Substitutions in a nanobody against a bacterial MoaD/ThiS family protein

A phenylalanine on a helix of the target, a bacterial MoaD/ThiS family protein, lay at the centre of the site, with acidic residues and loop backbone nearby. The structures and outcomes here all came from prediction, and no affinity was measured.

Target: MKVIVESNLHISTLFEPPMEVELEGDGSLQSLLARLNERCRSIRFLEGGSVGDDVHEIVVNGQDLFSMPQGLDTPLREGDRVKVEVYMDPLGGG

Starting nanobody: QVQLQESGGGLVQPGGSLRLSCAASGTGASLKFMGWYRQAPGKERELVASIYGYGGTRYAESVEGRFTISRDNVKNTLYLQMNSLKPEDTAMYYCRDFSYNSWGQGTQVTVSS

Predicted structure:
Amino acid sequence: MKVIVESNLHISTLFEPPMEVELEGDGSLQSLLARLNERCRSIRFLEGGSVGDDVHEIVVNGQDLFSMPQGLDTPLREGDRVKVEVYMDPLGGG
Amino acid sequence: QVQLQESGGGLVQPGGSLRLSCAASGTGASLKFMGWYRQAPGKERELVASIYGYGGTRYAESVEGRFTISRDNVKNTLYLQMNSLKPEDTAMYYCRDFSYNSWGQGTQVTVSS
Repeated sequence: MKVIVESNLHISTLFEPPMEVELEGDGSLQSLLARLNERCRSIRFLEGGSVGDDVHEIVVNGQDLFSMPQGLDTPLREGDRVKVEVYMDPLGGG
Repeated sequence: QVQLQESGGGLVQPGGSLRLSCAASGTGASLKFMGWYRQAPGKERELVASIYGYGGTRYAESVEGRFTISRDNVKNTLYLQMNSLKPEDTAMYYCRDFSYNSWGQGTQVTVSS
């Protein structure tokens, strides 16, 4: 399935939101964050089973992170819009 | 596995203050995306305060200006400072780690004269 990722992060050729991201496996929010790690290794979207240090905010279809009762296991659907905002740092973008 | 243990609840008079603690332990404990929730008898559990990865915070309207969420990453402990307490703040208070969807057992806060 494909979801649409929005972000304040923009890295030419690697990470160009808004962008479609193909999900594999169970189609969870965790699976999306892991996929973003593969796409842009300088940003820690997922780290040790938890939301990575570089992530500032996650919003799924306008719904805030803490409103999701399933946490990182939250299932995503085809065409979902997921906003992942990150802290921007010239040296440590990840 | 993250284990969470709340403490610091108790009986307090209206206008009083309490500081709740949530000690985190286990593999992966990081305190990055944490929330305090409360549940009064006969009501649904509600989000009270949340803290984000690098320290951004949000509060329910009913507690804004009175409650402060914070964390100490050295002690792996999340805090909720509750000031100007009201009888309607009476509830069982829980901390939650969003990434692992882990909850503590809760600590009771009772505000009564």

Numbering is sequential along each chain, without an antibody scheme. That phenylalanine, target F66, initially met binder Y37, L47, S50, Y52, R96 and F98. All substitutions were in the binder, and each design was compared with its parent, the best sequence up to that point.

Design 1. Y became H at position 54 in CDR2, and Y became M at position 100 in CDR3. Y54 had packed against target D53, D54 and Y87, and Y100 against target G48 to S50. Computed binding held about level, and the parent stayed. H54 kept those neighbours and hydrogen-bonded to the target D53 backbone, while M100 made no lasting contact, suggesting that Y100 was dispensable.

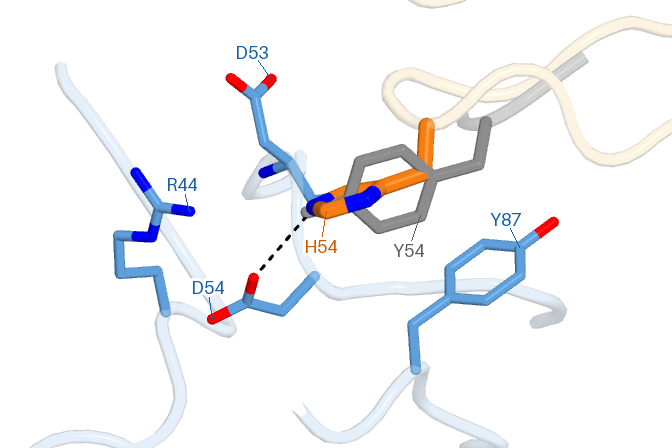
Y to H at position 54 near target D53, D54 and Y87, with the old side chain gray, the new orange and target residues blue. In every panel, a dashed line is a polar contact in that particular model; the text goes by what most predictions agree on, which may be fewer bonds.

Design 2. The substitutions were K to Q at position 32 in CDR1, which had salt-bridged target D53, and Y to F at position 54, beside the same aspartate. Computed binding went down sharply, with no reliable pose. Losing a charge and a hydroxyl near this acidic loop may have contributed.

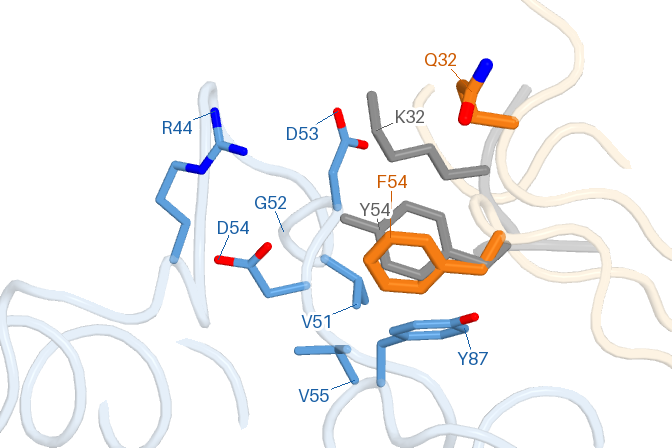
Y to F at position 54 and K to Q at 32, near target D53, D54 and Y87.

Design 3. S to T at position 30, which lacked stable contacts, accompanied F to D at position 98, whose ring had rested on target L65, F66, G71 and L72. A large fall in computed binding followed. The complex could not be modelled confidently, but a carboxylate would plausibly be costly in that hydrophobic patch.

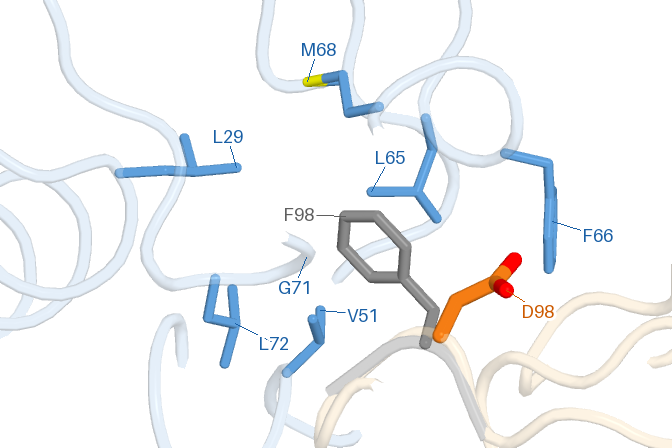
F to D at position 98, overlaid on the parent's pose, near target L65, F66 and L72.

Design 4. Y was changed to W at position 52 and to Q at position 100. Y52 had hydrogen-bonded to target D64 and touched F66, while Y100 had bonded to the target G48 backbone. Computed binding scarcely moved, so the parent was retained. W52 spread across target V55, H56, E57 and F66, apparently an acceptable fit, and Q100 had no persistent partner.

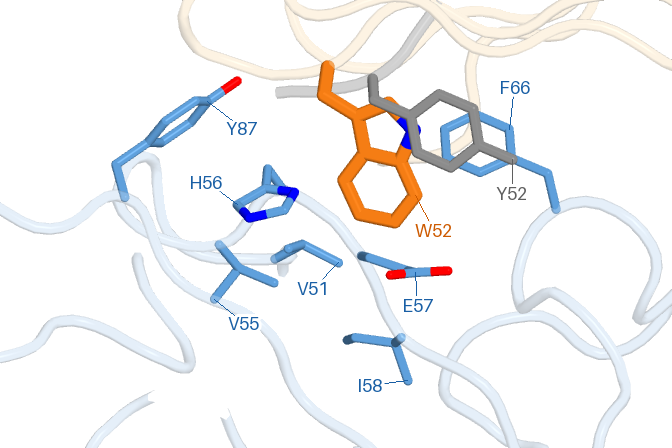
Y to W at position 52, near target V55, H56, E57 and F66.

Design 5. F to I at position 33 replaced a ring lying on target V51 and L65, and Y to Q at position 52 replaced one lying on target F66. Computed binding went far down, and the pose was uncertain. Removing both rings may have left too little hydrophobic cover.

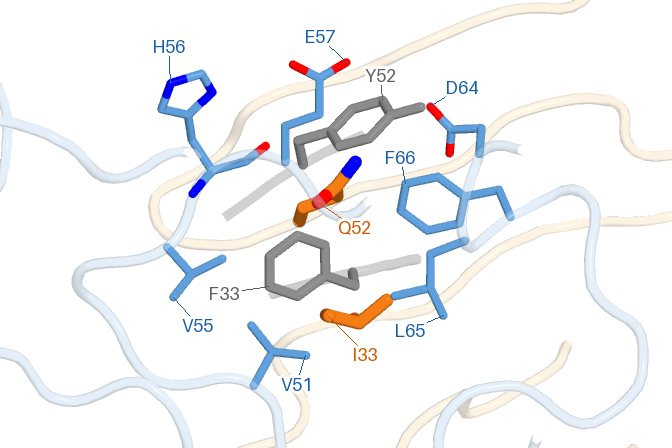
Y to Q at position 52 and F to I at 33, near target V51, L65 and F66.

Design 6. Y to F at position 54, by target D53, D54 and Y87, was paired with R to M at position 96. R96 had hydrogen-bonded to the backbone of target F66, M68 and P69. Computed binding went down, leaving no dependable model. Methionine's side chain cannot donate such bonds, although the lost Y54 hydroxyl could also have mattered.

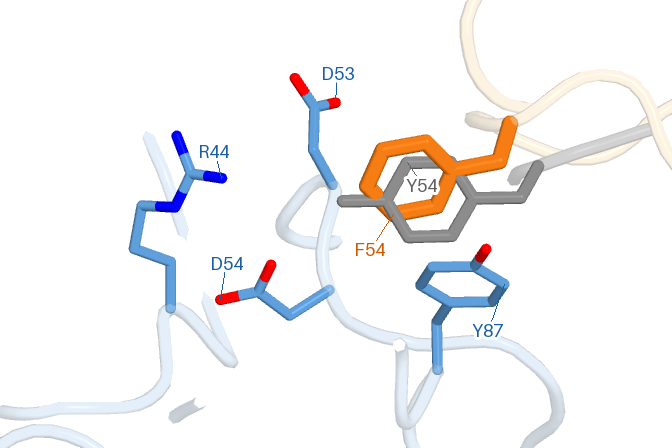
Y to F at position 54, near target D53, D54 and Y87.

Design 7. This design carried S to I at position 30, previously without a steady partner, and R to I at position 58, which had salt-bridged target E57. The result was lower computed binding. Without a trustworthy pose, the lost charge pair could not be separated from a possible disturbance of CDR1.

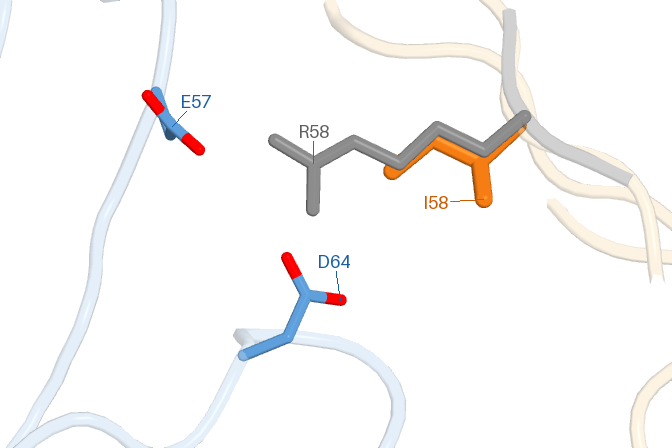
R to I at position 58, overlaid on the parent's pose, near target E57 and D64.

Design 8. Y became K at position 54, facing target D53, D54 and Y87, and F became I at position 98, over the patch around target L65. Computed binding went up, and both substitutions were carried forward. K54 kept contact with target D53 and Y87 and salt-bridged D54, while I98 still packed on target L65 and F66. The added charge probably suited the acidic loop, though neither substitution was tested alone.

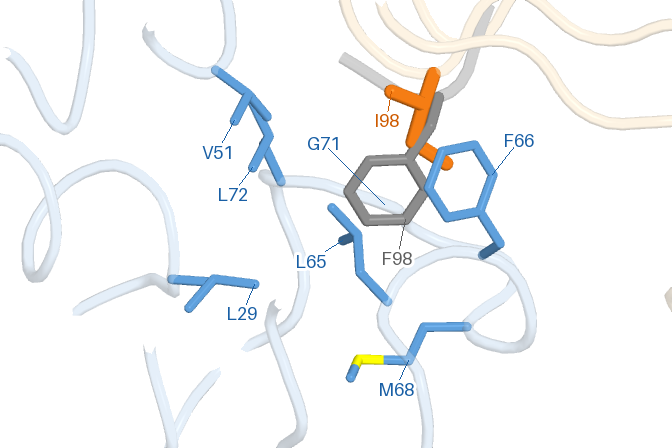
F to I at position 98, near target L65, F66 and L72.

Design 9. K to Y at position 32 replaced the salt-bridge partner of target D53, and S to K at position 50 replaced a small residue against target F66. Computed binding rose, making this the parent. Y32 packed on target D53, and K50 bridged target E57 and D64 while still touching F66. Lysine's long stem and charged tip seemed well matched to a ring flanked by acids.

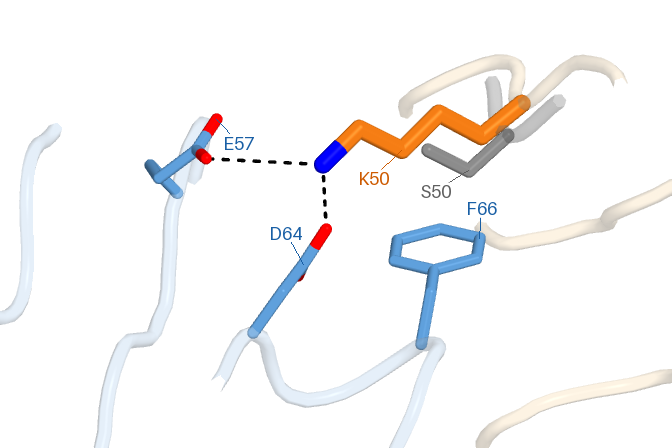
Binder S to K at position 50, near target E57, D64 and F66.

Design 10. K to L at position 50, the partner of target E57 and D64, came with S to R at position 99, which had touched target S50 and bonded to the V51 backbone. Computed binding dropped steeply, and no pose was credible. Leucine cannot form salt bridges, one likely cause.

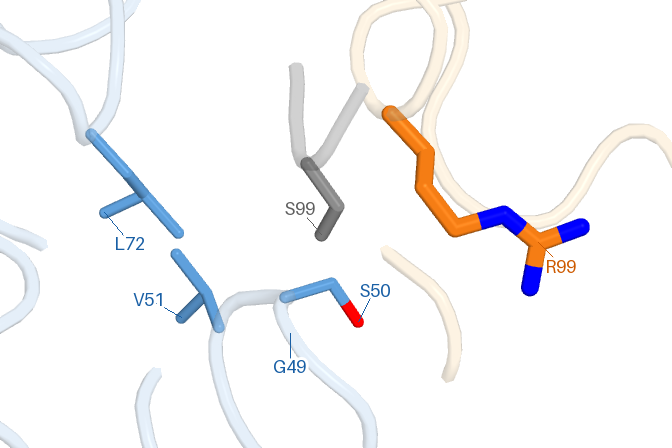
S to R at position 99, near target G49, S50 and V51.

Design 11. The substitutions were F to Y at position 33, G to R at 35, K to L at 50 and I to L at 98. All the old residues had met target F66, G35 only marginally, and K50 had also paired with target E57 and D64. Computed binding went down heavily. The placement was unresolved, leaving crowding and lost salt bridges as possible explanations.

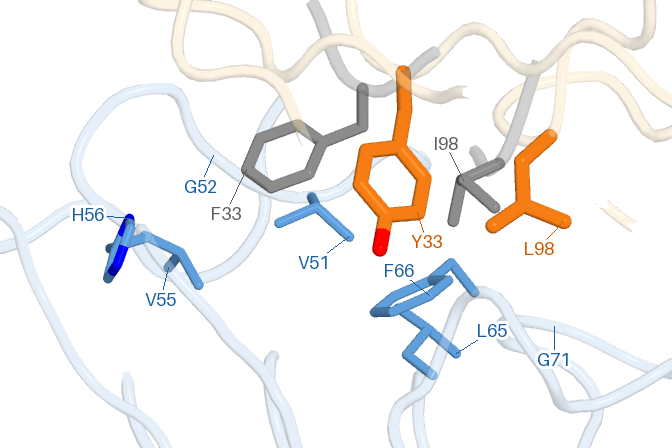
F to Y at position 33 and I to L at 98, near target V51, L65 and F66.

Design 12. F became P at position 33, K became R at 54, R became Y at 58 and S became K at 99. F33 had covered target V51, V55 and F66, K54 and R58 had salt-bridged target D54 and E57 respectively, and S99 had bonded to the target V51 backbone. Computed binding went up, and all four passed into the new parent. P33 packed on target V51 and F66, R54 kept the bridge, K99 reached the target G48 backbone, and Y58 made no steady contact. Binder Y32 gained a backbone hydrogen bond with target S50, so CDR1 may have settled differently, but no single substitution could be credited.

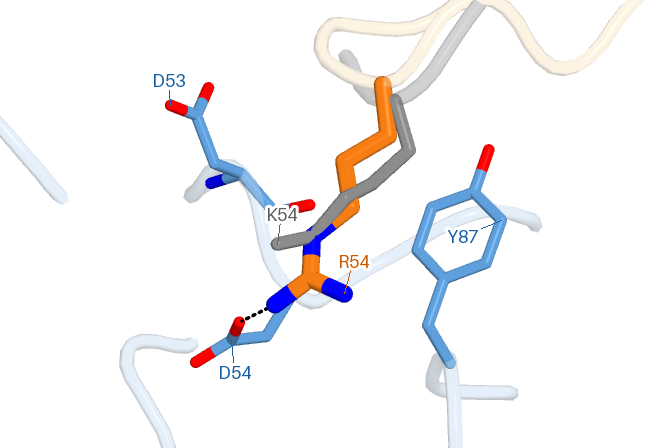
K to R at position 54, near target D53, D54 and Y87.

Design 13. K to R at position 50, then bridging target D64, was combined with R to K at position 96, the donor to the target F66, M68 and P69 backbone. Computed binding fell markedly. R50 bridged both target E57 and D64, but K96 only grazed target M68 and P69. Arginine's branched set of donors, beyond charge alone, probably mattered at 96.

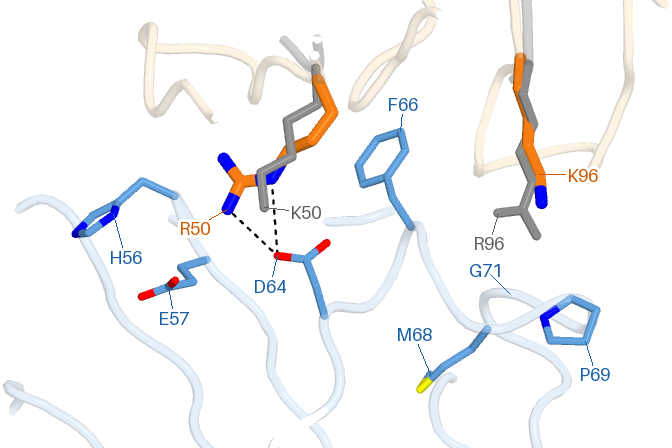
K to R at position 50 and R to K at 96, near target D64, F66, M68 and P69.

Design 14. P became M at position 33, on target V51 and F66, and R became Y at position 54, against target D54 and Y87. Computed binding was much lower. M33 kept both neighbours, but Y54 lost stable contact, and backbone hydrogen bonds from binder Y32 and G56 disappeared. Tyrosine had packed here in the starting design, so its fit may depend on the surrounding loops.

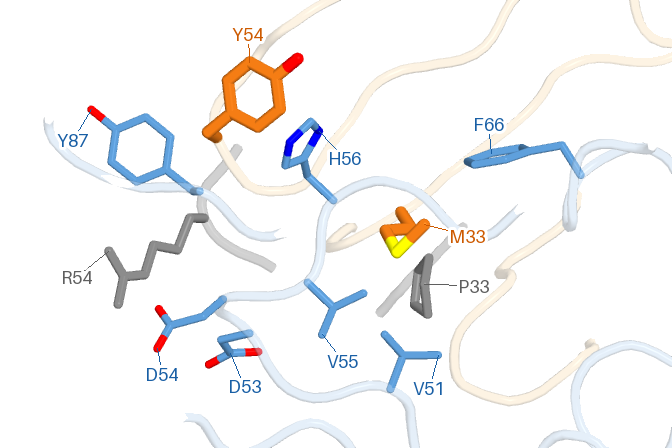
R to Y at position 54 and P to M at 33, near target V51, D54, F66 and Y87.

Design 15. This design had P to F at position 33, R to G at 54, I to E at 98 and K to S at 99. The old residues had met, respectively, target V51 and F66; D54 and Y87; L65, F66 and L72; and G48 and S50. Computed binding went far down, without a convincing pose. An acid in the hydrophobic patch and the lost salt bridge were both plausible causes.

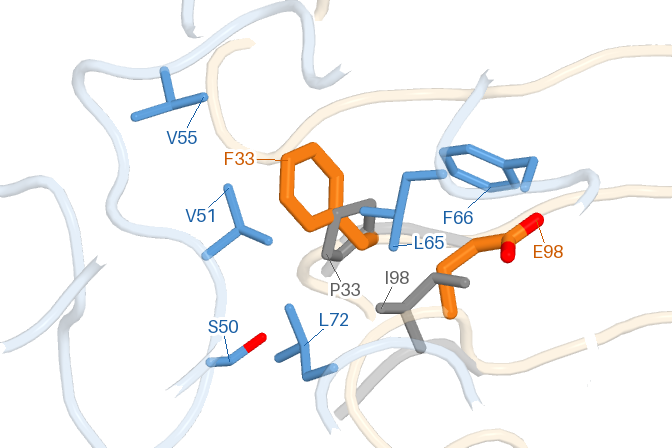
P to F at position 33 and I to E at 98, overlaid on the parent's pose, near target V51, L65 and F66.

Design 16. I to S at position 51, which had only brushed target F66, joined Y to H at position 52, which had packed on target V51, H56, E57 and F66. Computed binding declined greatly, and the model was unreliable. Histidine offers less hydrophobic surface, and serine may have loosened CDR2.

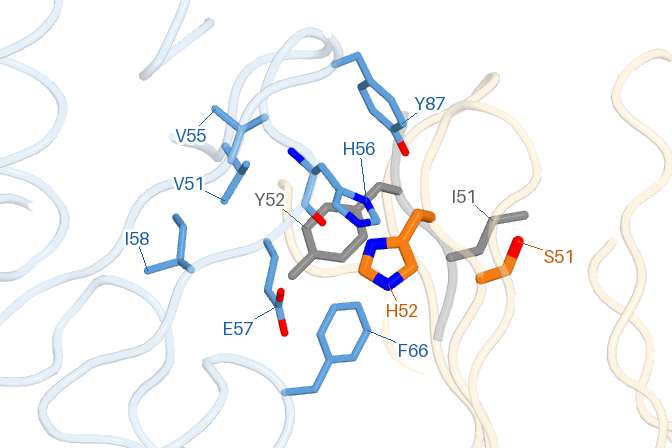
Y to H at position 52 and I to S at 51, near target H56, E57 and F66.

Design 17. Y became F at position 32, which had formed a backbone hydrogen bond with target S50, and R became H at position 96, beside target F66, M68 and P69. Computed binding went down substantially. No firm pose emerged, but histidine was probably too short to reproduce arginine's bonds.

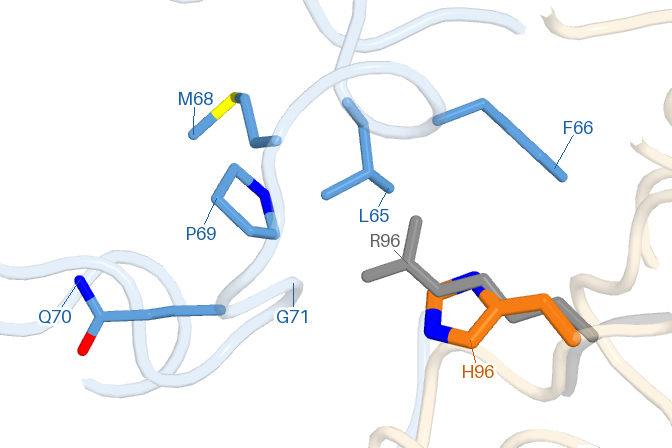
R to H at position 96, near target F66, M68 and P69.

Design 18. Y to S at position 52 removed the ring over target H56, E57 and F66, and G to T at position 56 altered a residue whose backbone had bonded to target Y87. The loss in computed binding was large, and the placement doubtful. Reduced packing or strain at the former glycine could have been responsible.

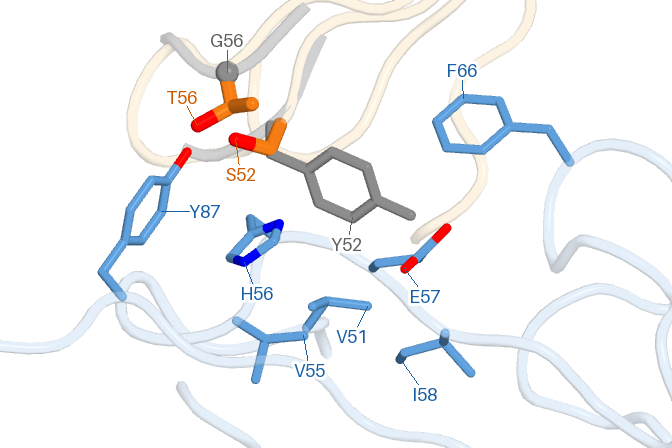
Y to S at position 52 and G to T at 56, overlaid on the parent's pose, near target H56, F66 and Y87.

Design 19. The substitutions were M to I at position 34, G to M at 53, R to G at 54 and N to Y at 101. M34 and G53 had skimmed target F66 and D53 respectively, R54 had bridged target D54, and N101 had bonded to the target P69 backbone. Computed binding fell a long way. With no secure pose, the lost polar contacts were only a tentative explanation.

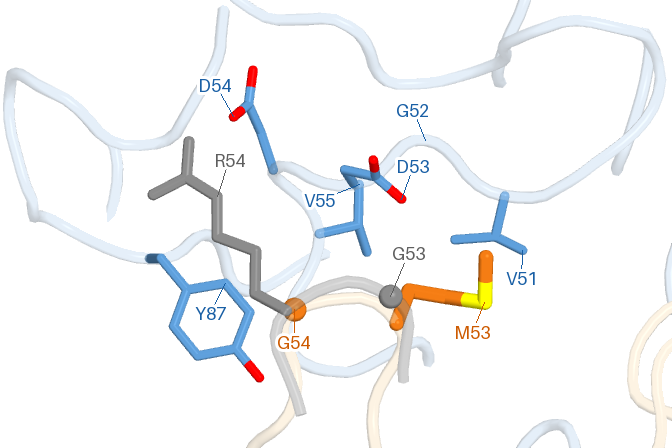
R to G at position 54 and G to M at 53, near target D53, D54 and Y87.

Design 12 was the best overall. Its computed binding stood far above that of the start, and its interface was predicted with moderate confidence.

Final nanobody: QVQLQESGGGLVQPGGSLRLSCAASGTGASLYPMGWYRQAPGKERELVAKIYGRGGTYYAESVEGRFTISRDNVKNTLYLQMNSLKPEDTAMYYCRDIKYNSWGQGTQVTVSS

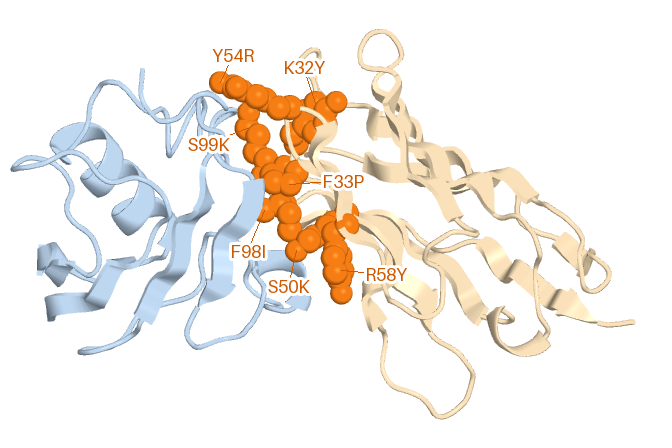
The final complex, with the target pale blue, the binder pale orange and side chains differing from the start as orange spheres.

The predictions favored enclosing target F66 with binder P33, Y37, L47, the stem of K50, a large aromatic at 52 and a hydrophobic residue at 98, where isoleucine also covered target L65 and L72. Around this core, they favored lysine at binder position 50 for target D64, lysine or arginine at 54 for target D54, and arginine at 96 for the target F66, M68 and P69 backbone. Binder Y32, G56, K99 and N101 added hydrogen bonds at the rim, while position 100 tolerated change. Because substitutions always came in groups, the warnings remain inferences: the predictions disfavored acids at 98, leucine at 50, glycine at 54, smaller polar residues at 52, and methionine, lysine or histidine in place of R96.